# Fitting an antibody to a phage baseplate upper protein

This site poses a problem of mixed chemistry. Nonpolar side chains lie among threonines and glutamates, on a set of strands and the loops beside them. A binder has to cover the greasy parts without leaving polar groups buried and unpaired. The target is a phage baseplate upper protein from a Pseudomonadota bacterium, and the binder is an antibody Fv.

Target sequence: MAMRKDNTIEYVEGDIPDPLRGEYRDKDGKVIDITGFTITLHIGYEGIPLVKTATITDGVNGIFEFAWEPGDIMAGDYEAEVQIMNASGRPLTYPASAGEFYFKIREAIA

Starting antibody: VH: EVQLQQSGTVLARPGASVKMSCEASGYINTKDYIHWVKQRPGQGLEWIGAINFFKGKTSYIQKFKGKAKLTAVTSTTSVYMELSSLTNEDSAVYYCTLTKWTPDENYWGQGTLVTVSA VL: EIVLTQSPVTLSVTPGDSVSLSCRASRDIEILLHWFQQTSHESPRLLIKYATSSMSGIPSRFSGSGSGTDFTLSINSVETEDFGMYFCQQIYSKVRTFGGGTKLEIK

Predicted structure:
Amino acid sequence: MAMRKDNTIEYVEGDIPDPLRGEYRDKDGKVIDITGFTITLHIGYEGIPLVKTATITDGVNGIFEFAWEPGDIMAGDYEAEVQIMNASGRPLTYPASAGEFYFKIREAIA
Amino acid sequence: EVQLQQSGTVLARPGASVKMSCEASGYINTKDYIHWVKQRPGQGLEWIGAINFFKGKTSYIQKFKGKAKLTAVTSTTSVYMELSSLTNEDSAVYYCTLTKWTPDENYWGQGTLVTVSA
Amino acid sequence: EIVLTQSPVTLSVTPGDSVSLSCRASRDIEILLHWFQQTSHESPRLLIKYATSSMSGIPSRFSGSGSGTDFTLSINSVETEDFGMYFCQQIYSKVRTFGGGTKLEIK
Repeated sequence: MAMRKDNTIEYVEGDIPDPLRGEYRDKDGKVIDITGFTITLHIGYEGIPLVKTATITDGVNGIFEFAWEPGDIMAGDYEAEVQIMNASGRPLTYPASAGEFYFKIREAIA
Repeated sequence: EVQLQQSGTVLARPGASVKMSCEASGYINTKDYIHWVKQRPGQGLEWIGAINFFKGKTSYIQKFKGKAKLTAVTSTTSVYMELSSLTNEDSAVYYCTLTKWTPDENYWGQGTLVTVSA
Repeated sequence: EIVLTQSPVTLSVTPGDSVSLSCRASRDIEILLHWFQQTSHESPRLLIKYATSSMSGIPSRFSGSGSGTDFTLSINSVETEDFGMYFCQQIYSKVRTFGGGTKLEIK
């Protein structure tokens, strides 16, 4: 699996970044109403992944975000995946380029 | 579809070590983790830890740090759990389990019975 | 580590009854809670993921609700195959934990 720059998110350990925003669109670029969807972000930290639950900020327009808590941002390089389930709990296929990305988190400078 | 096959029943003495296996067949993703769960007779489920098949990354609950050791062999898609310094408290069924994210499915091995007796 | 407290410990019912099983978390875990069923001497199976979402093939009589610290598994019209143990599991922490379980038994 090759890392791509447009799919890489860079943070500094210990930061509490602005929420990571996402948009869900169909293959033609049209927004999808995600009201009632469950959207989770899985970040591969050592061991099992850190899981974050999305807040649906504008369901009709397909907009969601992941807020960070203290301790979420730890140094390391991680693969990440977004899982999307519709309102009835069925998983949806997320486009590969939008569903797979990487976190590069460097140590804080002392 | 994934199947998890676990190694057979183990009878061991206190103070010994045991190593059990969980072999996966079917498609395993580089993001997939095998979780290990302990269940003593008539009791609940106890999460031990998890390991990634390909990356070998591990996580353990504090109670099992130093007690359990998880390893993976990518060529056979197998994971192993070694339990050390066995006591009667280690007599249990040990399950391996995998939850895939796509497709959204949950798989369990059949369990490995470990009996520790003097 | 996050403690999950399930109640009641045992619930005795007649087939056809509707029941609710409780799981309470020691801290806010959002919706990051799963429900498992274990009948007889079989391996457990995942019923409900993320508090409310049923796994494929799970009967519609099973439903989950709650968020934060208080979670409920509901079984509408219990059937004979439903008797057994039910466990909640949190996935909020990288160190997973299970609740102590609720035994659903025939009255």

All structures and outcomes here reflect how a prediction model sees the interface, and none is a laboratory measurement.

The prefixes H: and L: mark the antibody's heavy and light chains, each numbered sequentially, and residues without a prefix belong to the target. Each trial is compared with the parent sequence, the best design up to that point.

## The second CDR loops

Trial 1. What does L:S53→F do, where the CDR-L2 serine only grazes M85 and G89?

Result: The design is predicted to bind better and becomes the parent sequence. The phenylalanine rests against T38, M85 and G89, probably covering nonpolar surface that serine is too short to reach. The gain comes despite the loss of hydrogen bonds from H:Y33 to the G47 backbone and from the H:W101 backbone to Q83.

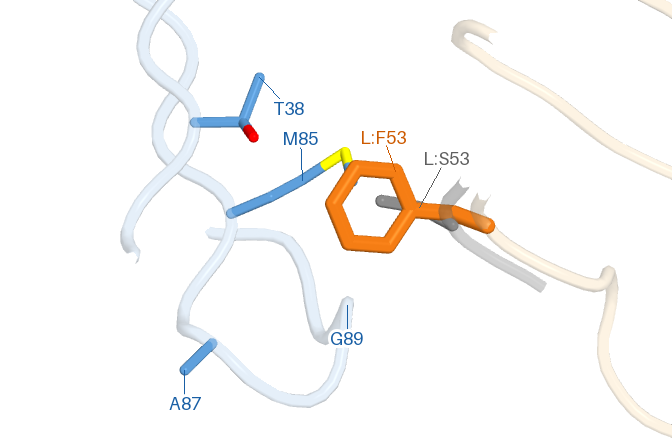
L:S53→F beside T38, M85, A87 and G89, with the old side chain in gray, the new one in orange and target residues in blue. Only one of the repeated predictions is pictured each time, with dashes for its possible hydrogen bonds; the text counts only contacts that most of the models share.

Trial 2. H:N52, in CDR-H2, has no consistent contact with the target. How does H:N52→Q fare?

Result: It ranks about the same, and the parent sequence stays. The longer amide brushes G44, Y45, E46 and G47, apparently too lightly to matter.

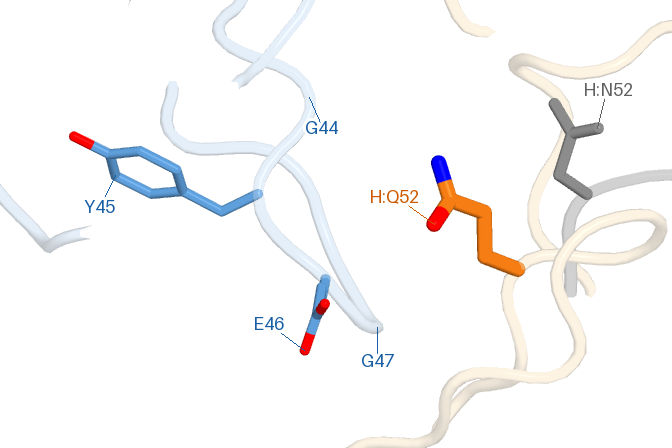
H:N52→Q near the target loop from G44 to G47.

## Contacts across both chains

Trial 3. What follows from H:D104→Q + L:L32→A + L:Y50→T + L:F53→Y? In the parent sequence, H:D104 lies against P91, L:L32 against V51, L:Y50 against M85, and L:F53 against T38, M85 and G89.

Result: The variant ranks far worse and is dropped. The model cannot place it with confidence, so its contacts are unknown. Shrinking both L:L32 and L:Y50 may strip away nonpolar packing, but no single edit can be blamed.

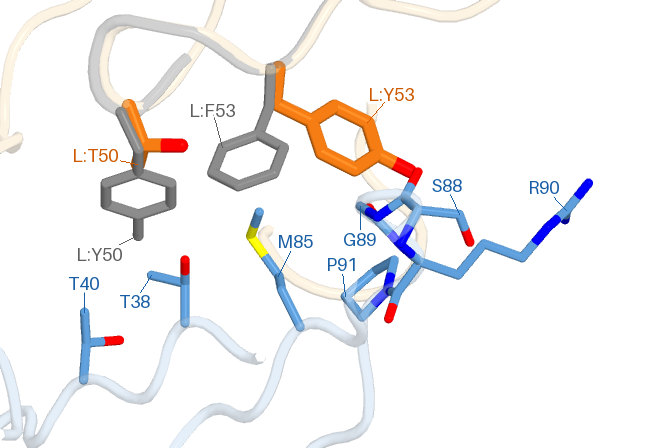
L:F53→Y and L:Y50→T near T38, T40, M85 and G89, with the variant laid onto the earlier design's pose.

Trial 4. L:R96, in CDR-L3, sits against I48. Does L:R96→L change anything?

Result: The ranking hardly moves, and arginine stays. Leucine also touches I48, which suggests that this contact needs a hydrocarbon surface more than a charge.

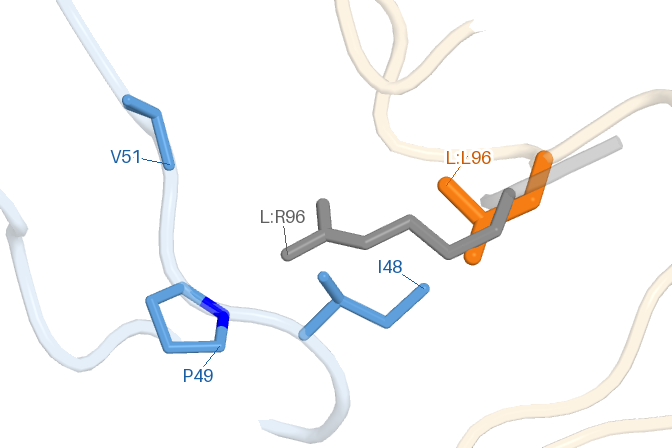
L:R96→L beside I48, P49 and V51.

Trial 5. How does H:K31→R + H:Y33→F + L:L32→Y + L:Y50→F compare? H:K31 forms a salt bridge with E81 and touches A98, H:Y33 covers G47, I48 and P49, L:L32 meets V51, and L:Y50 meets M85.

Result: By the model, this design is much less likely to bind, and it is set aside. No reliable pose emerges. Three edits are chemically conservative, while L:L32→Y may crowd V51 with a ring, though this trial cannot separate their effects.

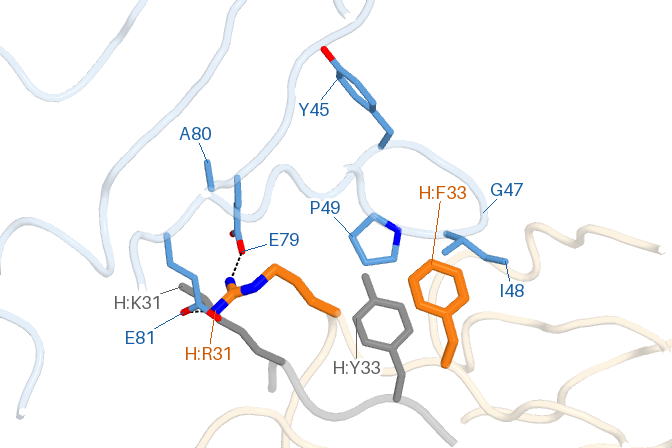
H:K31→R and H:Y33→F with Y45, G47, I48, P49, E79 and E81.

Trial 6. What about H:K55→L + H:T58→S + H:S59→Y + L:F53→L? H:K55 pairs with E79, H:T58 grazes G47, H:S59 lies on G47 and I48, and L:F53 covers T38, M85 and G89.

Result: The set is computed to be strongly unfavorable and is not kept. Its position on the target is uncertain. The loss of a salt bridge, new bulk beside I48 and the removal of the L:F53 ring could each contribute.

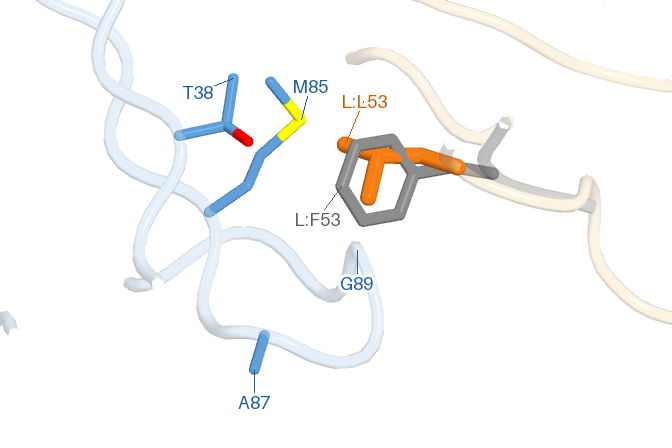
L:F53→L beside T38, M85, A87 and G89.

Trial 7. What comes of H:N52→Q + H:W101→L + L:T52→S + L:K94→R? Neither residue 52 has a steady target contact. H:W101, in CDR-H3, lies on Q83, I84 and P91, and L:K94, in CDR-L3, on Y45, I48 and L50.

Result: This combination ranks better, and all four edits enter the parent sequence. H:L101 settles against H42, E81 and Q83. L:R94 keeps the lysine's contacts, reaches M74, and hydrogen-bonds to the backbone of E46 and I48, a role that suits arginine's several hydrogen-bond donors. H:Q52 again just brushes the loop, and L:S52 stays clear of the target. The edits at H:101 and L:94 are the likeliest contributors, but neither is tested alone.

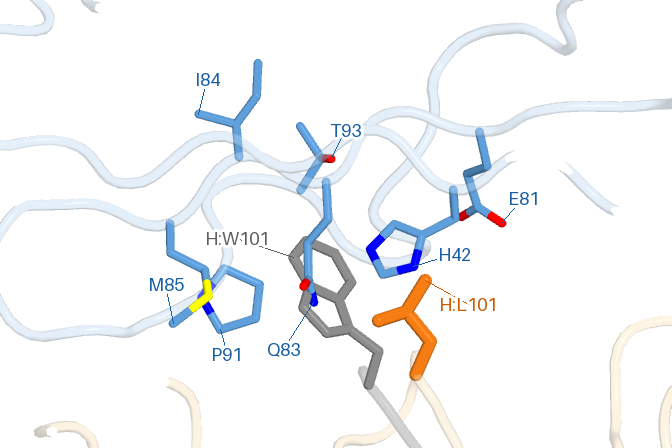
H:W101→L among H42, E81, Q83, I84 and P91.

## The strands under the light chain

Trial 8. L:Y50, in CDR-L2, now rests on T40 and M85. What is the effect of L:Y50→R?

Result: Predicted binding is worse, so tyrosine stays. Arginine gives up that packing and hydrogen-bonds to Q83. Elsewhere, H:Y33 gains packing and a backbone hydrogen bond at G44, and L:E30 bonds to the T53 backbone. These additions apparently do not make up for a flat ring over threonine and methionine.

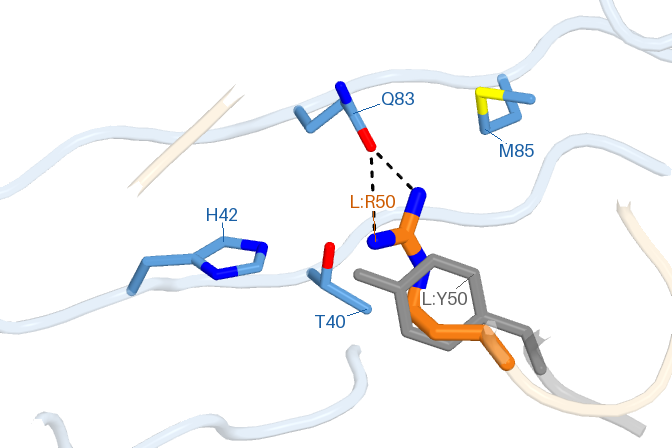
L:Y50→R near T40, H42, Q83 and M85.

Trial 9. How does the site respond to L:L32→R, at the CDR-L1 leucine that touches V51?

Result: The edit ranks far worse and is discarded, with no dependable pose to inspect. A long, charged side chain is probably a poor match for valine, which offers it no polar partner.

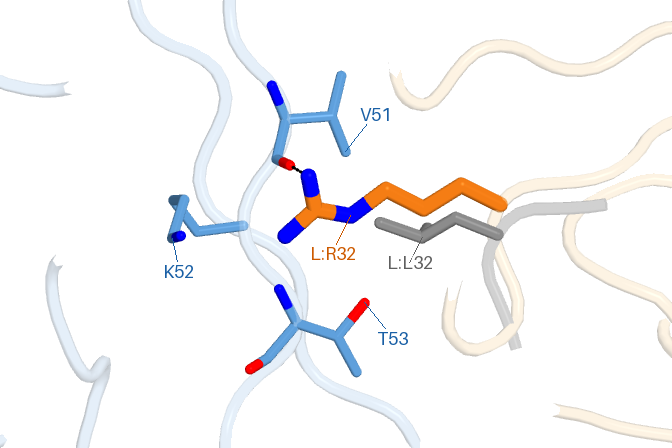
L:L32→R beside V51, K52 and T53.

Trial 10. What happens with H:A50→F + L:L32→V + L:I91→N + L:Y92→L? H:A50 is in light contact with G47, L:L32 and L:I91 both press on V51, and L:Y92 hydrogen-bonds to E69.

Result: The variant is predicted to bind far worse, and the parent sequence stands. The model settles on no clear arrangement. Possible causes include thinner nonpolar cover on V51, a lost hydroxyl for E69 and crowding near G47.

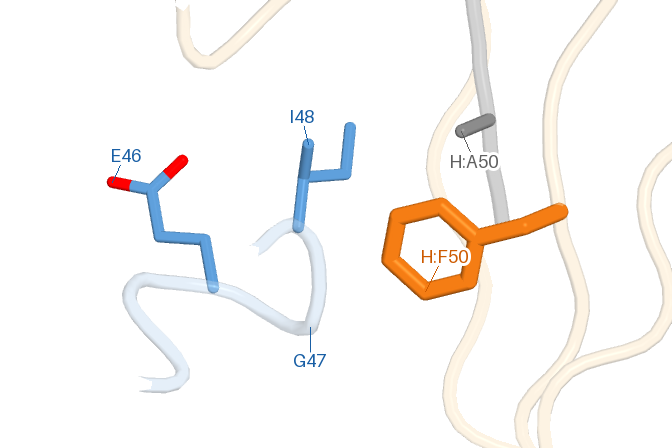
H:A50→F next to E46, G47 and I48.

## The rim of the interface

Trial 11. L:M55, in CDR-L2, makes no regular contact with the target. What does L:M55→E do?

Result: The edit is computed to be favorable and joins the parent sequence. The glutamate has no steady target contact either. Elsewhere, L:R94 gains packing on P49, while H:S59 loses it on G47. The effect may be indirect, and the contacts do not explain it.

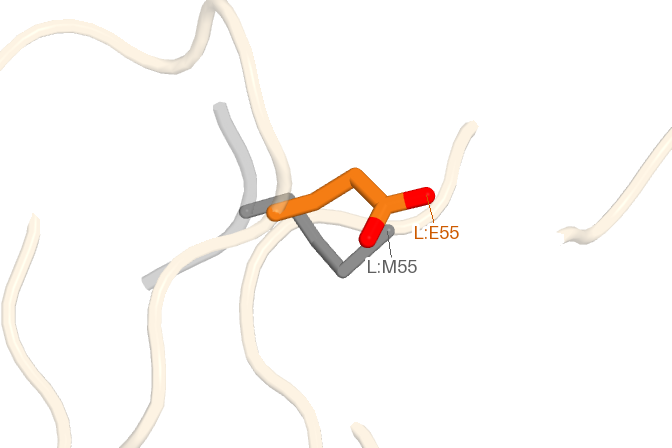
L:M55→E, with no target residue close enough to be drawn.

Trial 12. Its neighbor L:S54 also lacks a steady target contact. How does L:S54→L rank?

Result: It comes out about level and is not adopted. Leucine likewise stays off the target, so its nonpolar surface presumably has nothing there to cover.

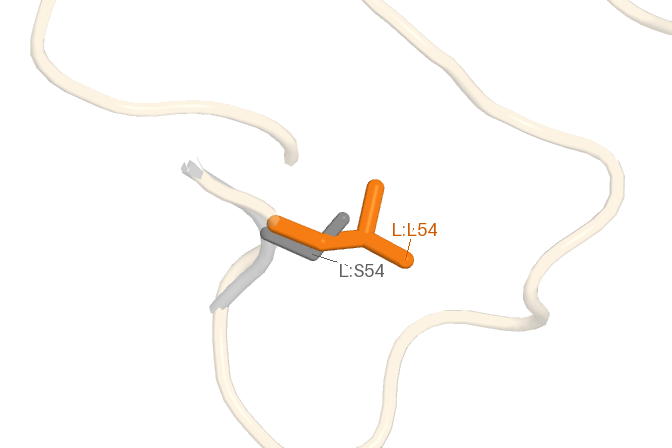
L:S54→L, with no target residue near enough to show.

Trial 13. H:K57, in CDR-H2, lies against E46. What changes with H:K57→L?

Result: The design is less likely to bind, by the model, and lysine is retained. Leucine still touches E46, so the likely cost is the loss of positive charge beside an acid, even though the lysine shows no defined salt bridge.

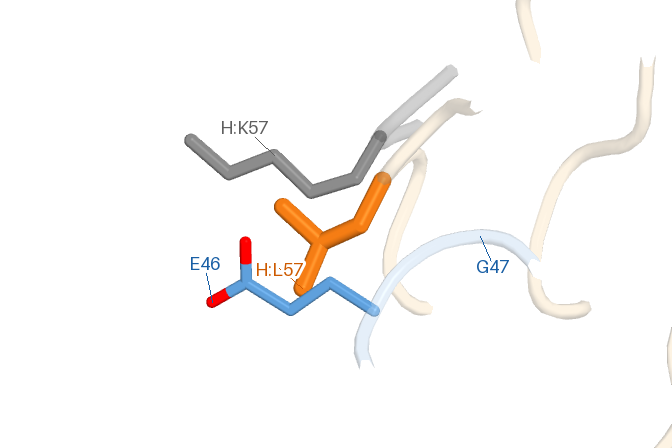
H:K57→L beside E46 and G47.

## Around I48 and V51

Trial 14. Where does H:A50→D + H:S59→N + H:D104→G + L:R94→I lead? H:A50 and H:S59 touch I48, and H:D104 hydrogen-bonds to Q83. L:R94 lies on Y45, I48, P49, L50 and M74 and bonds to the backbone of E46 and I48.

Result: These edits rank far worse and are left behind. The pose is too uncertain to read. Isoleucine cannot supply arginine's hydrogen bonds, glycine removes a partner for Q83, and aspartate brings charge next to I48, so the damage may have several sources.

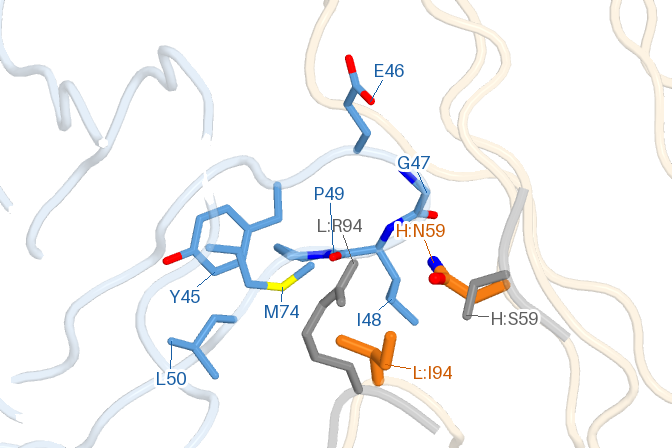
L:R94→I and H:S59→N by the stretch from Y45 to L50 and by M74, with the variant laid onto the earlier design's pose.

Trial 15. What does L:L32→G do, removing the side chain that meets V51?

Result: Binding is predicted to be much worse, with no trustworthy pose, and leucine stays. Glycine probably leaves a gap and may loosen the loop. With the arginine result, this points to a need for a nonpolar side chain of about leucine's size. The alanine, tyrosine and valine variants fit that reading, though each carries other edits.

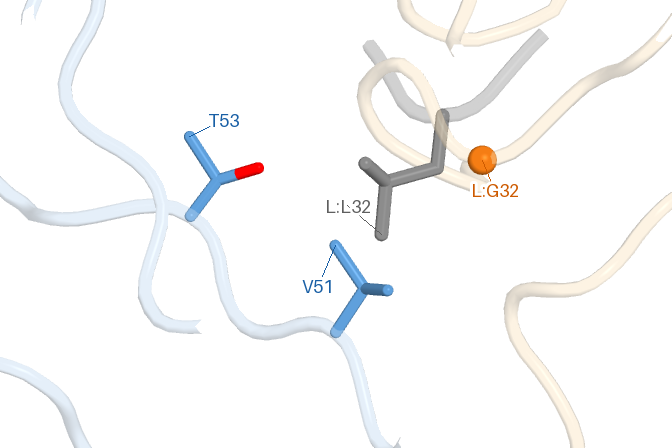
L:L32→G near V51 and T53.

## CDR-H3 beside E81

Trial 16. H:T102 hydrogen-bonds to E81 and lies against Q83. What is the effect of H:T102→H?

Result: It ranks worse and is not carried forward. Histidine keeps the bond to E81 but packs on E81 and T93 instead of Q83. H:S59 regains contact with G47, while the H:L101 backbone loses its hydrogen bond to H42. The larger ring may shift CDR-H3 out of place.

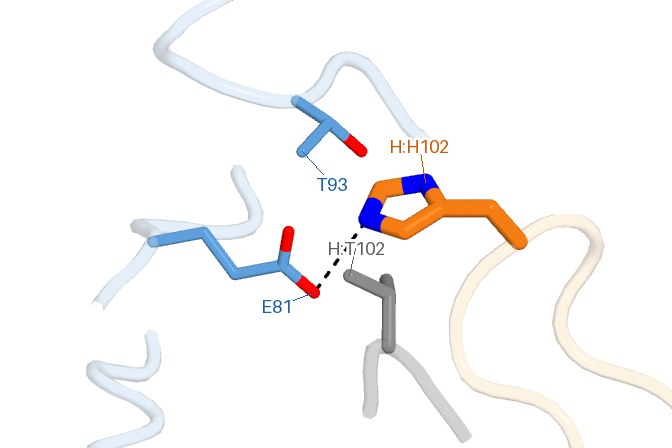
H:T102→H with E81 and T93, showing the old binder laid onto the new pose.

Trial 17. H:L101 touches H42, G44, P49 and E81, and its backbone bonds to H42. How does H:L101→V compare?

Result: The edit is computed to be unfavorable, so leucine remains. Valine retains only the packing on H42. L:R94 also loses contact with P49, while H:S59 picks up G47. Valine, shorter and branched near the backbone, probably cannot fill the space that leucine does.

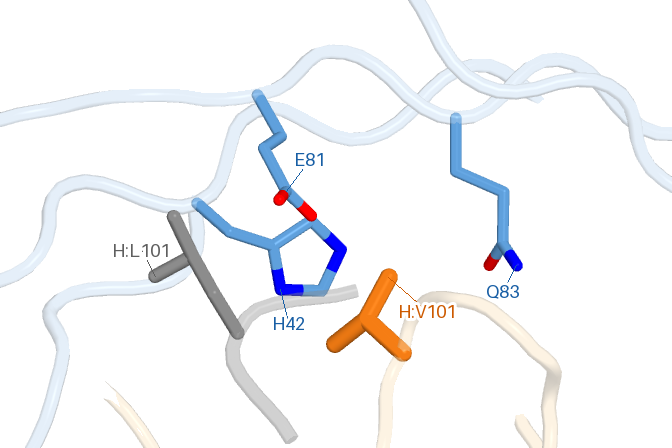
H:L101→V near H42, E81 and Q83, showing the old binder laid onto the new pose.

## The whole interface

The best design is the parent sequence from trial 11, carrying H:N52→Q + H:W101→L + L:T52→S + L:S53→F + L:M55→E + L:K94→R. It ranks far better than the start, and the model is moderately confident of its interface.

Final antibody: VH: EVQLQQSGTVLARPGASVKMSCEASGYINTKDYIHWVKQRPGQGLEWIGAIQFFKGKTSYIQKFKGKAKLTAVTSTTSVYMELSSLTNEDSAVYYCTLTKLTPDENYWGQGTLVTVSA VL: EIVLTQSPVTLSVTPGDSVSLSCRASRDIEILLHWFQQTSHESPRLLIKYASFSESGIPSRFSGSGSGTDFTLSINSVETEDFGMYFCQQIYSRVRTFGGGTKLEIK

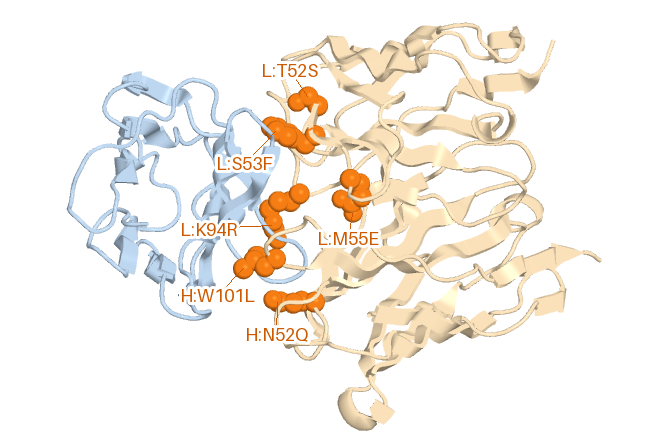
The whole final complex, with the target in pale blue, the binder in pale orange and the side chains that differ from the start as orange spheres.

What does this target want from a binder? On the strands, the predictions favor fitted nonpolar cover: leucine at L:32 against V51, and aromatic rings at L:50 and L:53 over T38, T40 and M85. In CDR-H3, they prefer leucine to valine at H:101 beside H42, and a compact threonine to histidine at H:102 beside E81.

In the modelled complex, I48 is surrounded by H:Y33, H:H35, H:W47, H:A50, H:S59, L:R94 and L:R96, the last of which can be leucine at little predicted cost. L:R94 combines packing with backbone hydrogen bonds, though its own share of the gain is untested. Nearby acids have positive or polar partners: H:K57 by E46, and L:R27 and L:Y92 by E69. Glutamate at L:55 is also favored, for unclear reasons.

The predictions argue against charge or a gap at V51, trading the L:Y50 ring for arginine, and removing the positive charge beside E46. They also favor caution in replacing several established contacts at once.